# A minibinder against the Tat pathway signal sequence of Cutibacterium avidum

Target: MSVRHPAEWVEKPSHSKVFTKMFTDETGWMYIAGDYSDNTDPVLVHNRLEVRMTGNVDGFEAKGWDEITVKGAGEAVKCPFVFNREGKRAYGWWLIASLPAPIGGTSVVSINLLTEDTDFVDKVIPTMELHDQ

Starting binder: SEKKIIKIKMLKIKDKLMKILKKYHPKMKSDLEALDYVVNRKAKGNDKVALRYLLQLIKAIIKEIKRNGLAKKSDKKDVKKLEKIAKELKKLI

Computed backbone of the complex, before any changes:
Amino acid sequence: MSVRHPAEWVEKPSHSKVFTKMFTDETGWMYIAGDYSDNTDPVLVHNRLEVRMTGNVDGFEAKGWDEITVKGAGEAVKCPFVFNREGKRAYGWWLIASLPAPIGGTSVVSINLLTEDTDFVDKVIPTMELHDQ
Amino acid sequence: SEKKIIKIKMLKIKDKLMKILKKYHPKMKSDLEALDYVVNRKAKGNDKVALRYLLQLIKAIIKEIKRNGLAKKSDKKDVKKLEKIAKELKKLI
């Protein structure tokens, strides 16, 4: 899969075995899991992420999901959430996109911002593309 | 208590889902690995979040079985069993 980030964001080590790439300017963070799951159901992936985050991440609350279009995806969802980051309120989105059957496979882009900047997220979505490899 | 009853039902459903998921798992291997975590180590007792995951997992298994064309009698039986489990789960939410 491919996705664009702002040019001034720098790749830094990710401490997640699942989200192996991270880009940031220290005010926003983009985490990428290009091979998150082998299924074709992005809502199942959303629910799995919600289970892992609930009660484990301070102030975490999932805000549901909405269908979106991602190039190369059979199904995709945008999943807003909120949490606390270093004592401050932060805003998150999981952009979850699945290759259509029979190929399958689900990728996740996680975006964390210090403000509820939905316009930034909406500019990222059209840059996402899934590749059937 | 009601929480204890829900937990016992979820453990029974996990065992049933595990058997079916292993049979159809080529595209759901990661969900097979996560199922034990969701039921046994659910996020600090948030039963509704875990129940929603289980319900969506059943829907995904049914979708996978139907995509393979329901070629065997056991496939149709598995779908009916999963639909029954989904009805029981909805009562717990």

All structures and outcomes here were computed, and none was measured in an experiment.

## Helix 2 and the surrounding contacts

Step 1. Relative to the starting design, which was the first template, changing alanine 43 to valine made a much poorer predicted binder. Ala43 sat in a binder loop and rested against target Thr54. With valine, the complex could not be modelled reliably. The loop may have had too little room for a branched side chain.

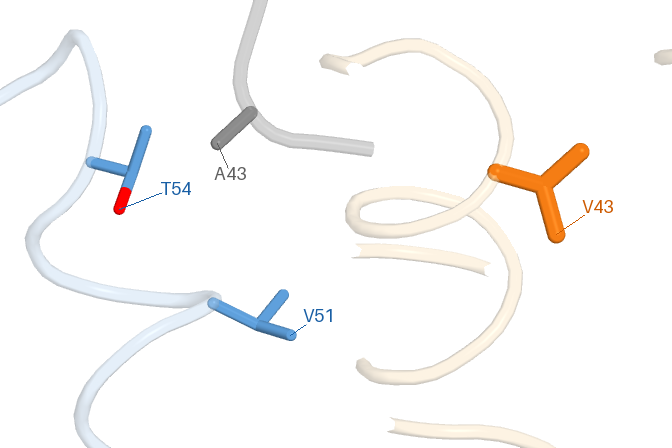
Alanine 43 to valine, overlaid on the earlier pose near target Val51 and Thr54, with the old side chain in gray, the new one in orange and target residues in blue. The close-ups each come from a single predicted structure, whose polar contacts are dashed; the text follows the consensus of the predictions, so the two can differ.

Step 2. The consequence of changing lysine 29 to alanine was weakened predicted binding. Lys29, in binder helix 2, had hydrogen-bonded to target Asp38 through its backbone. Alanine could in principle do the same, yet the variant's placement was uncertain. Lysine's positive charge may have helped near this acidic patch.

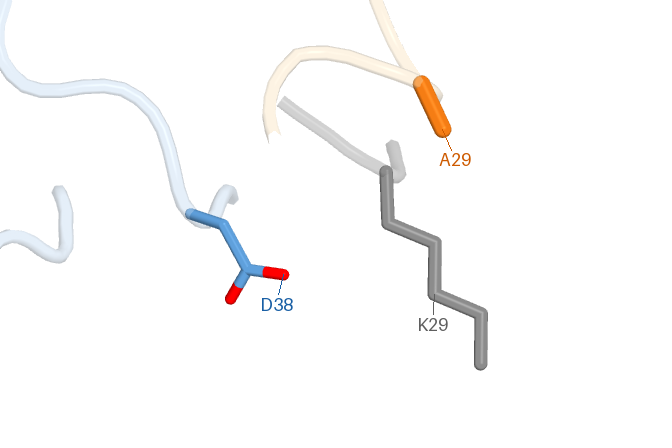
Lysine 29 to alanine, beside target Asp38.

Step 3. The modelled grip of the valine 38 to methionine variant loosened. Val38, also in binder helix 2, had made a hydrophobic contact with target Val51. Methionine is nonpolar too, but longer and more flexible, and it gave no dependable pose. The compact side chain may simply have fitted better.

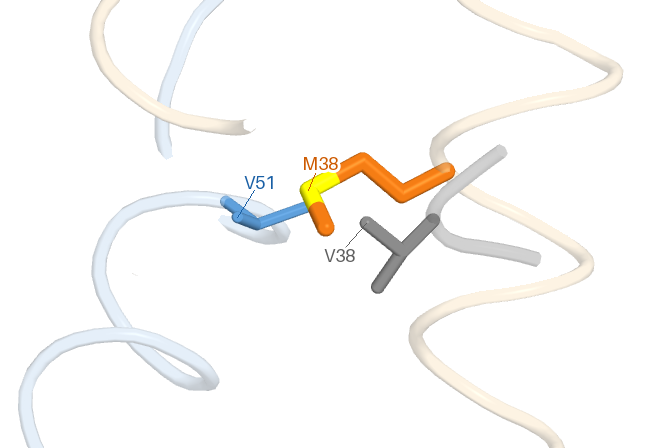
Valine 38 to methionine, beside target Val51.

Step 4. Changing lysine 44 to valine and arginine 67 to serine made a far poorer predicted binder than the template. The binder's loop residue Lys44 had lain against target Gly55 and hydrogen-bonded to its backbone, while Arg67 in helix 3 had leaned on target Ala101 and Pro102. Both replacements shortened the side chain and removed a positive charge. No clear arrangement emerged, and the two effects could not be separated.

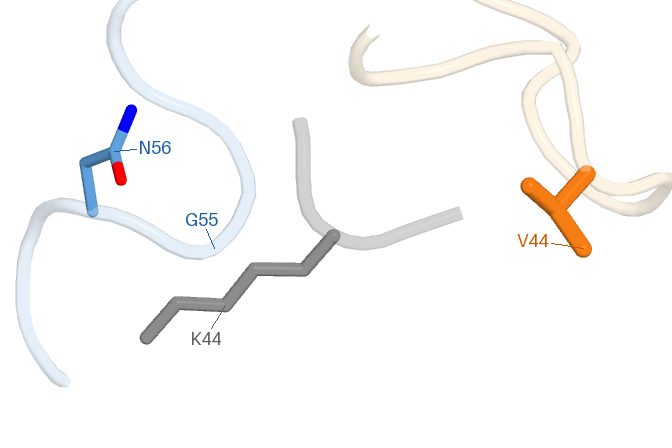
Lysine 44 to valine, overlaid on the earlier pose near target Gly55 and Asn56.

Step 5. The consequence of changing lysine 29 to isoleucine and lysine 44 to arginine was greatly weakened predicted binding. These binder positions had hydrogen-bonded to target Asp38 and Gly55, respectively. Arginine kept the charge at 44, whereas isoleucine put a branched, nonpolar group near an aspartate. The pose became unreliable, and either change could have been responsible.

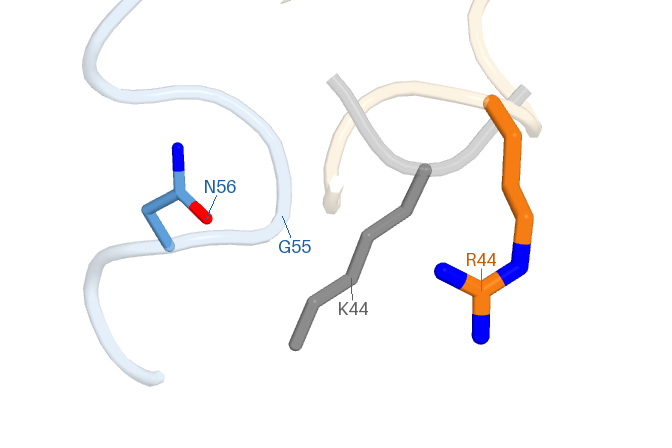
Lysine 44 to arginine, overlaid on the earlier pose near target Gly55 and Asn56.

Step 6. With tyrosine 37 changed to arginine and arginine 52 to phenylalanine, the modelled grip loosened sharply. Binder Tyr37 in helix 2 had covered target Val51 and Arg52, and the binder's own Arg52 in helix 3 had formed a salt bridge with target Glu50. The variant could not be placed with confidence. Phenylalanine cannot make that bridge, and the new arginine might have been repelled by the target's, so both changes were plausible causes.

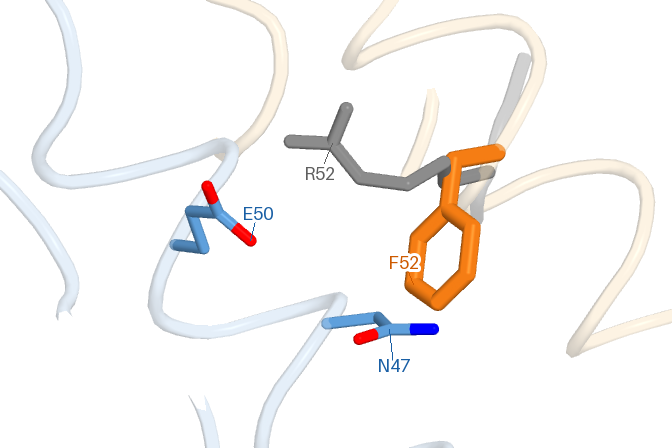
Arginine 52 to phenylalanine, overlaid on the earlier pose near target Asn47 and Glu50.

Step 7. Against the template, changing lysine 29 to arginine and lysine 63 to arginine made a much poorer predicted binder. Binder Lys29 had bonded to target Asp38, and Lys63 in helix 3 had formed a salt bridge with target Glu75. Both charges were kept, yet no trustworthy pose resulted. The earlier contacts did not explain this, and the starting design remained the template.

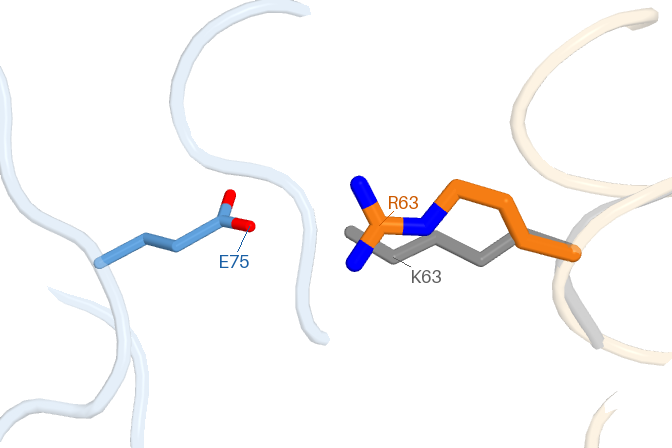
Lysine 63 to arginine, overlaid on the earlier pose near target Glu75.

## Around target Thr54, Asp38 and the central helix

Step 8. The consequence of changing asparagine 46 to glutamine was strengthened predicted binding. Asn46, in binder helix 3, had only grazed target Thr54, whereas glutamine settled against it. The extra methylene group probably closed a small gap while keeping a polar amide at the tip. This variant became the template.

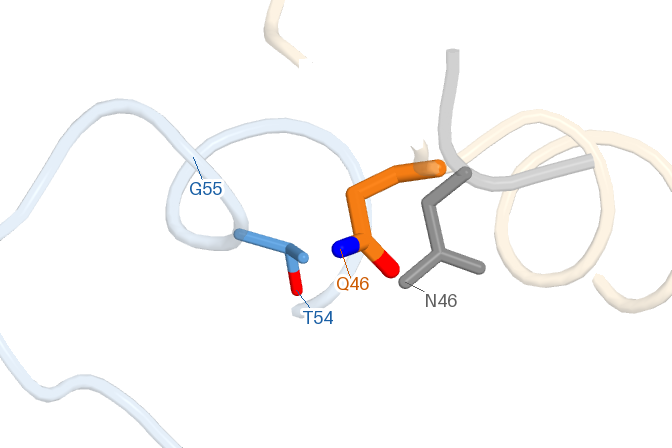
Asparagine 46 to glutamine, beside target Thr54 and Gly55.

Step 9. The modelled grip of the variant carrying lysine 27 to proline and methionine 28 to lysine loosened greatly. In this binder loop, Lys27 had hydrogen-bonded to the backbone of target Pro102, and Met28 had brushed target Asp38 and Leu44. Proline restricts a backbone, and lysine brought a charge to a nonpolar position. The pair gave no reliable pose, and this step alone could not tell their effects apart.

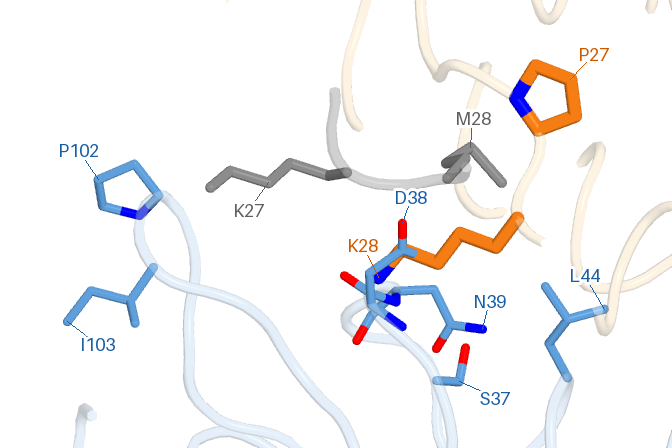
Lysine 27 to proline and methionine 28 to lysine, overlaid on the earlier pose near target Asp38, Asn39, Leu44 and Pro102.

Step 10. Relative to the template, changing lysine 29 to phenylalanine made a far poorer predicted binder. The backbone bond to target Asp38 could no longer be assessed, because the placement was uncertain. Every variant lacking binder Lys29 had now fared worse, although isoleucine and arginine had come with other changes. This suggested a role for the lysine side chain that its backbone contact did not reveal.

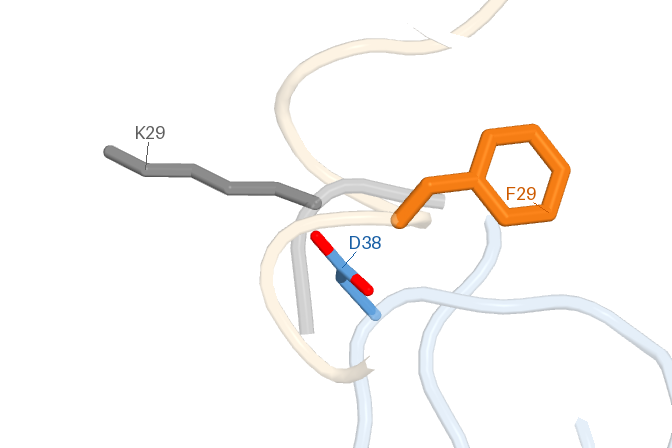
Lysine 29 to phenylalanine, overlaid on the earlier pose near target Asp38.

Step 11. The consequence of changing alanine 34 to proline was severely weakened predicted binding. Ala34 in binder helix 2 had rested on target Arg48, but proline met target Val51 instead. Binder Gln46 and Ala50 also gained contacts with Val51, while binder Gln56 left target Asp41, Val43 and Leu44 to bond with Asn47. Proline lacks the backbone NH that a helix uses, so it may have distorted helix 2 and shifted the interface. The new contacts evidently did not compensate.

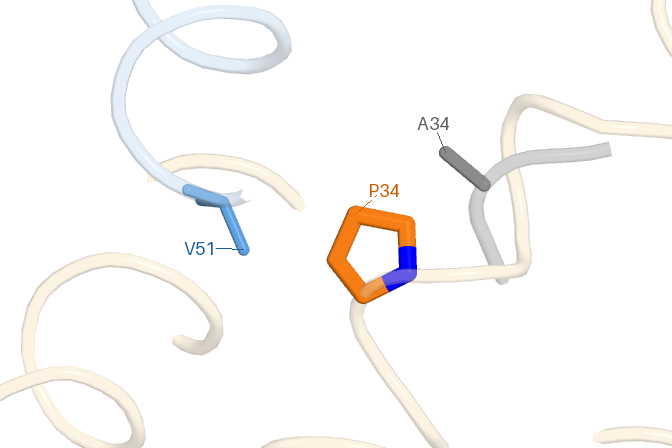
Alanine 34 to proline near target Val51, with the old binder overlaid on the new pose.

Step 12. With methionine 28 changed to glutamate and glutamine 56 to asparagine, the modelled grip loosened sharply. Binder Met28 had lightly touched target Asp38 and Leu44. Binder Gln56 in helix 3 had hydrogen-bonded to target Asp41 and lain against Val43 and Leu44. No dependable pose was found. Glutamate may have been a poor substitute for the nonpolar methionine, or asparagine too short to span the same contacts.

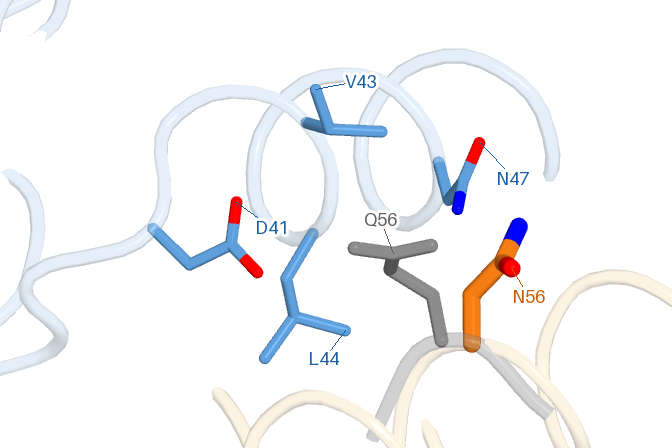
Glutamine 56 to asparagine, beside target Asp41, Val43, Leu44 and Asn47.

## The surface at target Arg48, Val51 and Arg52

Step 13. Compared with the template, changing alanine 34 to phenylalanine made a better predicted binder. Alanine had reached only target Arg48, but the ring spread across target Arg48, Val51 and Arg52. Binder Tyr37 also gained a hydrogen bond to target Asn56. An aromatic ring can lie against both a valine and the long side chains of arginines, which probably explained the gain. Phe34 joined Gln46 in the template.

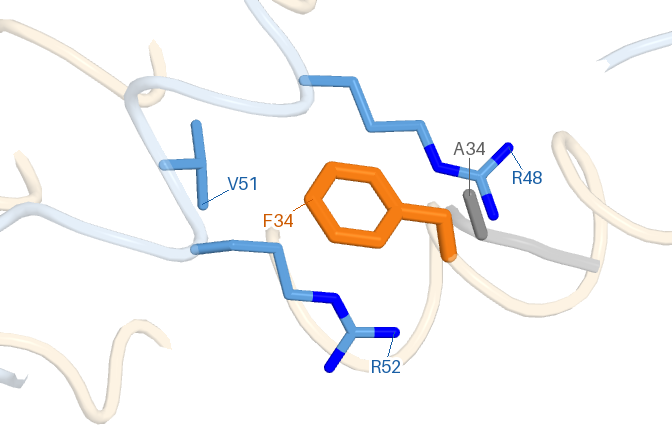
Alanine 34 to phenylalanine, beside target Arg48, Val51 and Arg52.

Step 14. The consequence of changing phenylalanine 34 to leucine was greatly weakened predicted binding. Where the binder's ring had covered target Arg48, Val51 and Arg52, leucine gave no convincing pose. Hydrophobicity alone was apparently not enough. Since the small alanine had supported a pose, leucine's branched shape may have fitted badly where a flat ring fitted well.

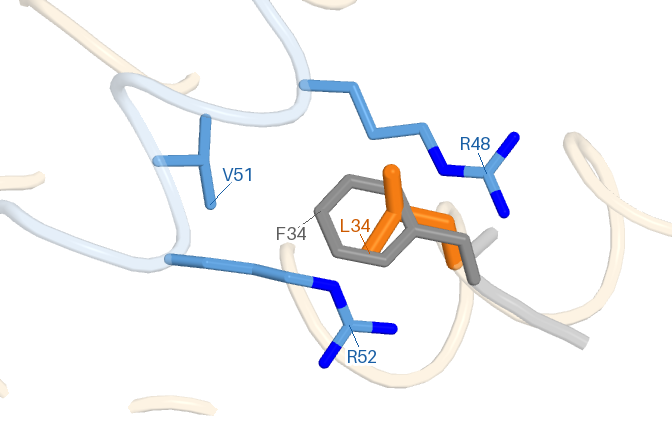
Phenylalanine 34 to leucine, beside target Arg48, Val51 and Arg52.

## The target loop from Ser37 to Asp41

Step 15. The modelled grip of the variant carrying alanine 60 to serine and lysine 63 to arginine tightened. In binder helix 3, Ser60 rested on target Asp41 as alanine had. Arg63 kept the salt bridge to target Glu75 and added a hydrogen bond to the backbone of target Thr40, as its broad guanidinium group allows.

Binder Glu64 also bonded to Thr40, and the backbone of binder Ser30 to target Arg48, while Tyr37 lost its bond to target Asn56. Both changes entered the template, and neither could be credited alone. The result suggested that Arg29 had been the likelier problem in step 7.

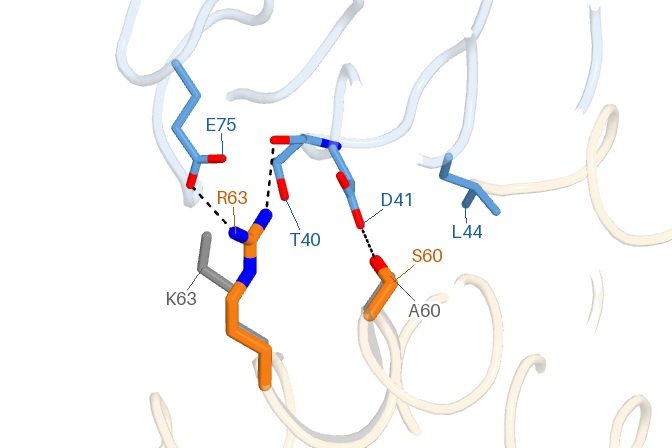
Alanine 60 to serine and lysine 63 to arginine, beside target Thr40, Asp41, Leu44 and Glu75.

Step 16. Relative to the template, changing aspartate 31 to glutamate made a poorer predicted binder. Asp31 in binder helix 2 had hydrogen-bonded to target Asn39 and formed a salt bridge with Arg48, despite lying near the like-charged Asp38. Glutamate kept both bonds, escaped that close approach and reached target Ser37 and Leu44. However, the backbone bonds from binder Met28 to Asp38 and from Ser30 to Arg48 disappeared. The longer side chain may have nudged this stretch of backbone out of place.

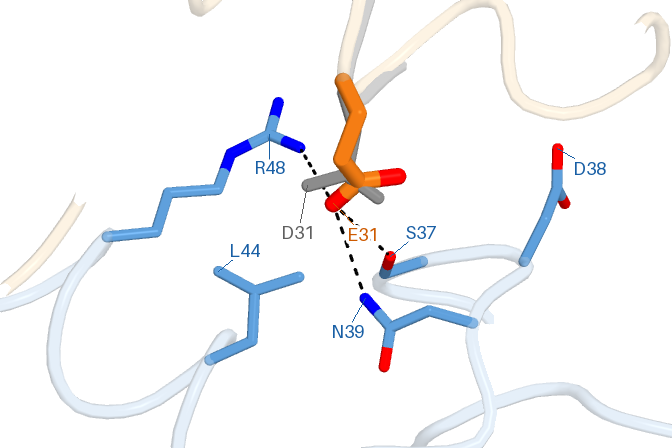
Aspartate 31 to glutamate, beside target Ser37, Asp38, Asn39, Leu44 and Arg48.

Step 17. The consequence of changing serine 60 to histidine was weakened predicted binding. Histidine extended the contact from target Asp41 to Leu44. Binder Arg63 gained a salt bridge with Asp41, binder Tyr37 met target Arg52, and binder Asp31 no longer crowded target Asp38. Yet the same backbone bonds from Met28 and Ser30 were lost. The bulkier ring may have tilted the binder, and those bonds again seemed to matter more than the added contacts.

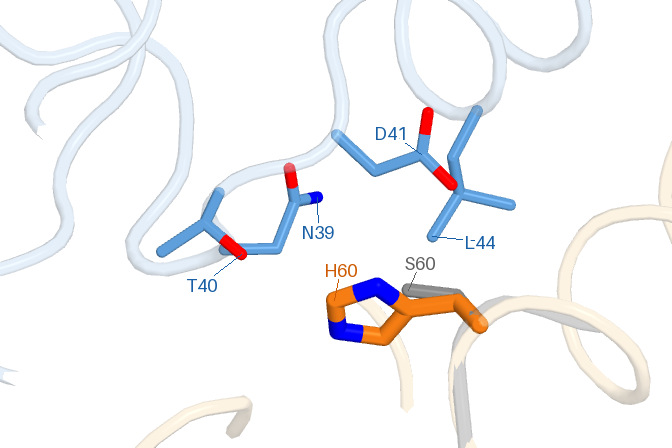
Serine 60 to histidine, beside target Asn39, Thr40, Asp41 and Leu44.

Step 18. The modelled grip of the lysine 27 to proline variant tightened. In this template, binder Lys27 only skimmed target Asp38. Pro27 formed a backbone-to-backbone hydrogen bond with target Asn39, and binder Asp31 came to rest on target Leu44. Proline may have held the loop in a shape suited to that bond, and it was carried forward. This cast suspicion on Lys28 in step 9, although the template had changed since then.

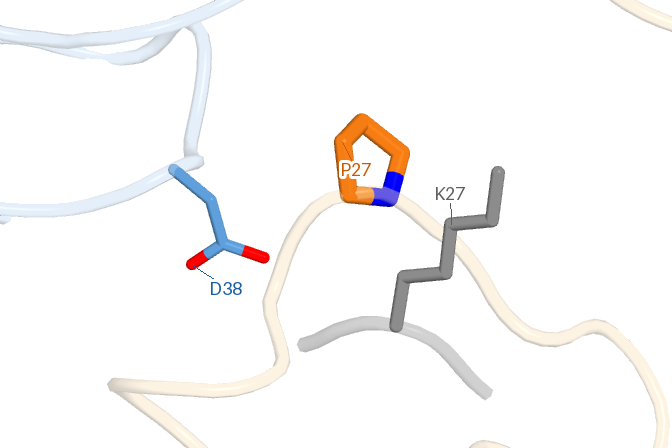
Lysine 27 to proline near target Asp38, with the old binder overlaid on the new pose.

Step 19. Against the template, changing arginine 63 to isoleucine made a much poorer predicted binder. Arg63 had hydrogen-bonded to target Thr40, including its backbone, and paired with target Glu75. Isoleucine made no lasting contact, and the backbone bond from binder Ser30 to target Arg48 was lost too. The site appeared to need the reach and positive charge that lysine and arginine had both supplied.

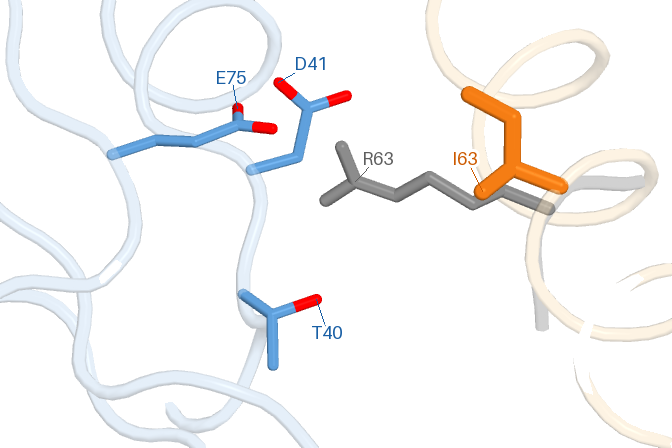
Arginine 63 to isoleucine, near target Thr40, Asp41 and Glu75.

## The complex as a whole

The best design came from step 18 and carried Pro27, Phe34, Gln46, Ser60 and Arg63. It was predicted to bind far better than the starting design, with a confidently modelled interface.

Final binder: SEKKIIKIKMLKIKDKLMKILKKYHPPMKSDLEFLDYVVNRKAKGQDKVALRYLLQLIKSIIREIKRNGLAKKSDKKDVKKLEKIAKELKKLI

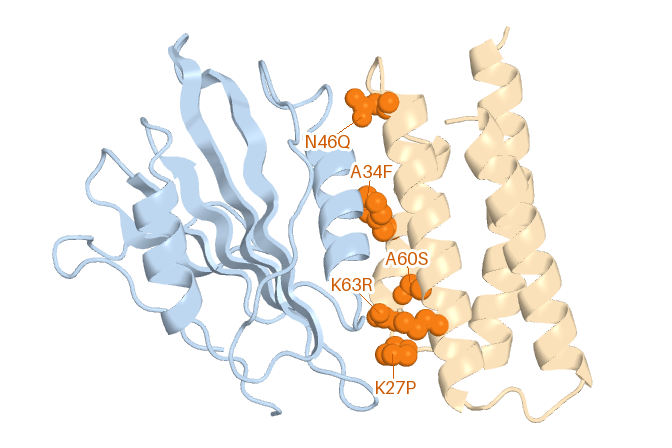
The final complex, with the target in pale blue, the binder in pale orange and the side chains that differ from the start as orange spheres.

## What this target wants from a binder

The predictions favored covering the target's helical surface from Val43 to Arg52, with a flat aromatic ring at binder position 34 over Arg48, Val51 and Arg52. Binder Tyr37, Val49, Tyr53, Gln56 and Leu57 completed that cover in the final model, and Gln46 supplied the length to reach target Thr54.

Around it, they favored positive partners for the target's acidic residues: binder Arg52 faced Glu50, and Arg63 faced Glu75 while also bonding to Thr40. A short acidic side chain at binder position 31 suited target Arg48, and a small residue at 60 suited target Asp41. Binder residues 27 to 30, with proline at 27 and lysine at 29, fastened onto target Asp38, Asn39 and Arg48, largely through their backbone.

The predictions disfavored proline or leucine at binder position 34, a nonpolar isoleucine at 63, replacement of Lys29, and the larger side chains tried at 31, 38, 43 and 60. Added contacts did not pay when they came at the cost of backbone hydrogen bonds to target Asp38 and Arg48.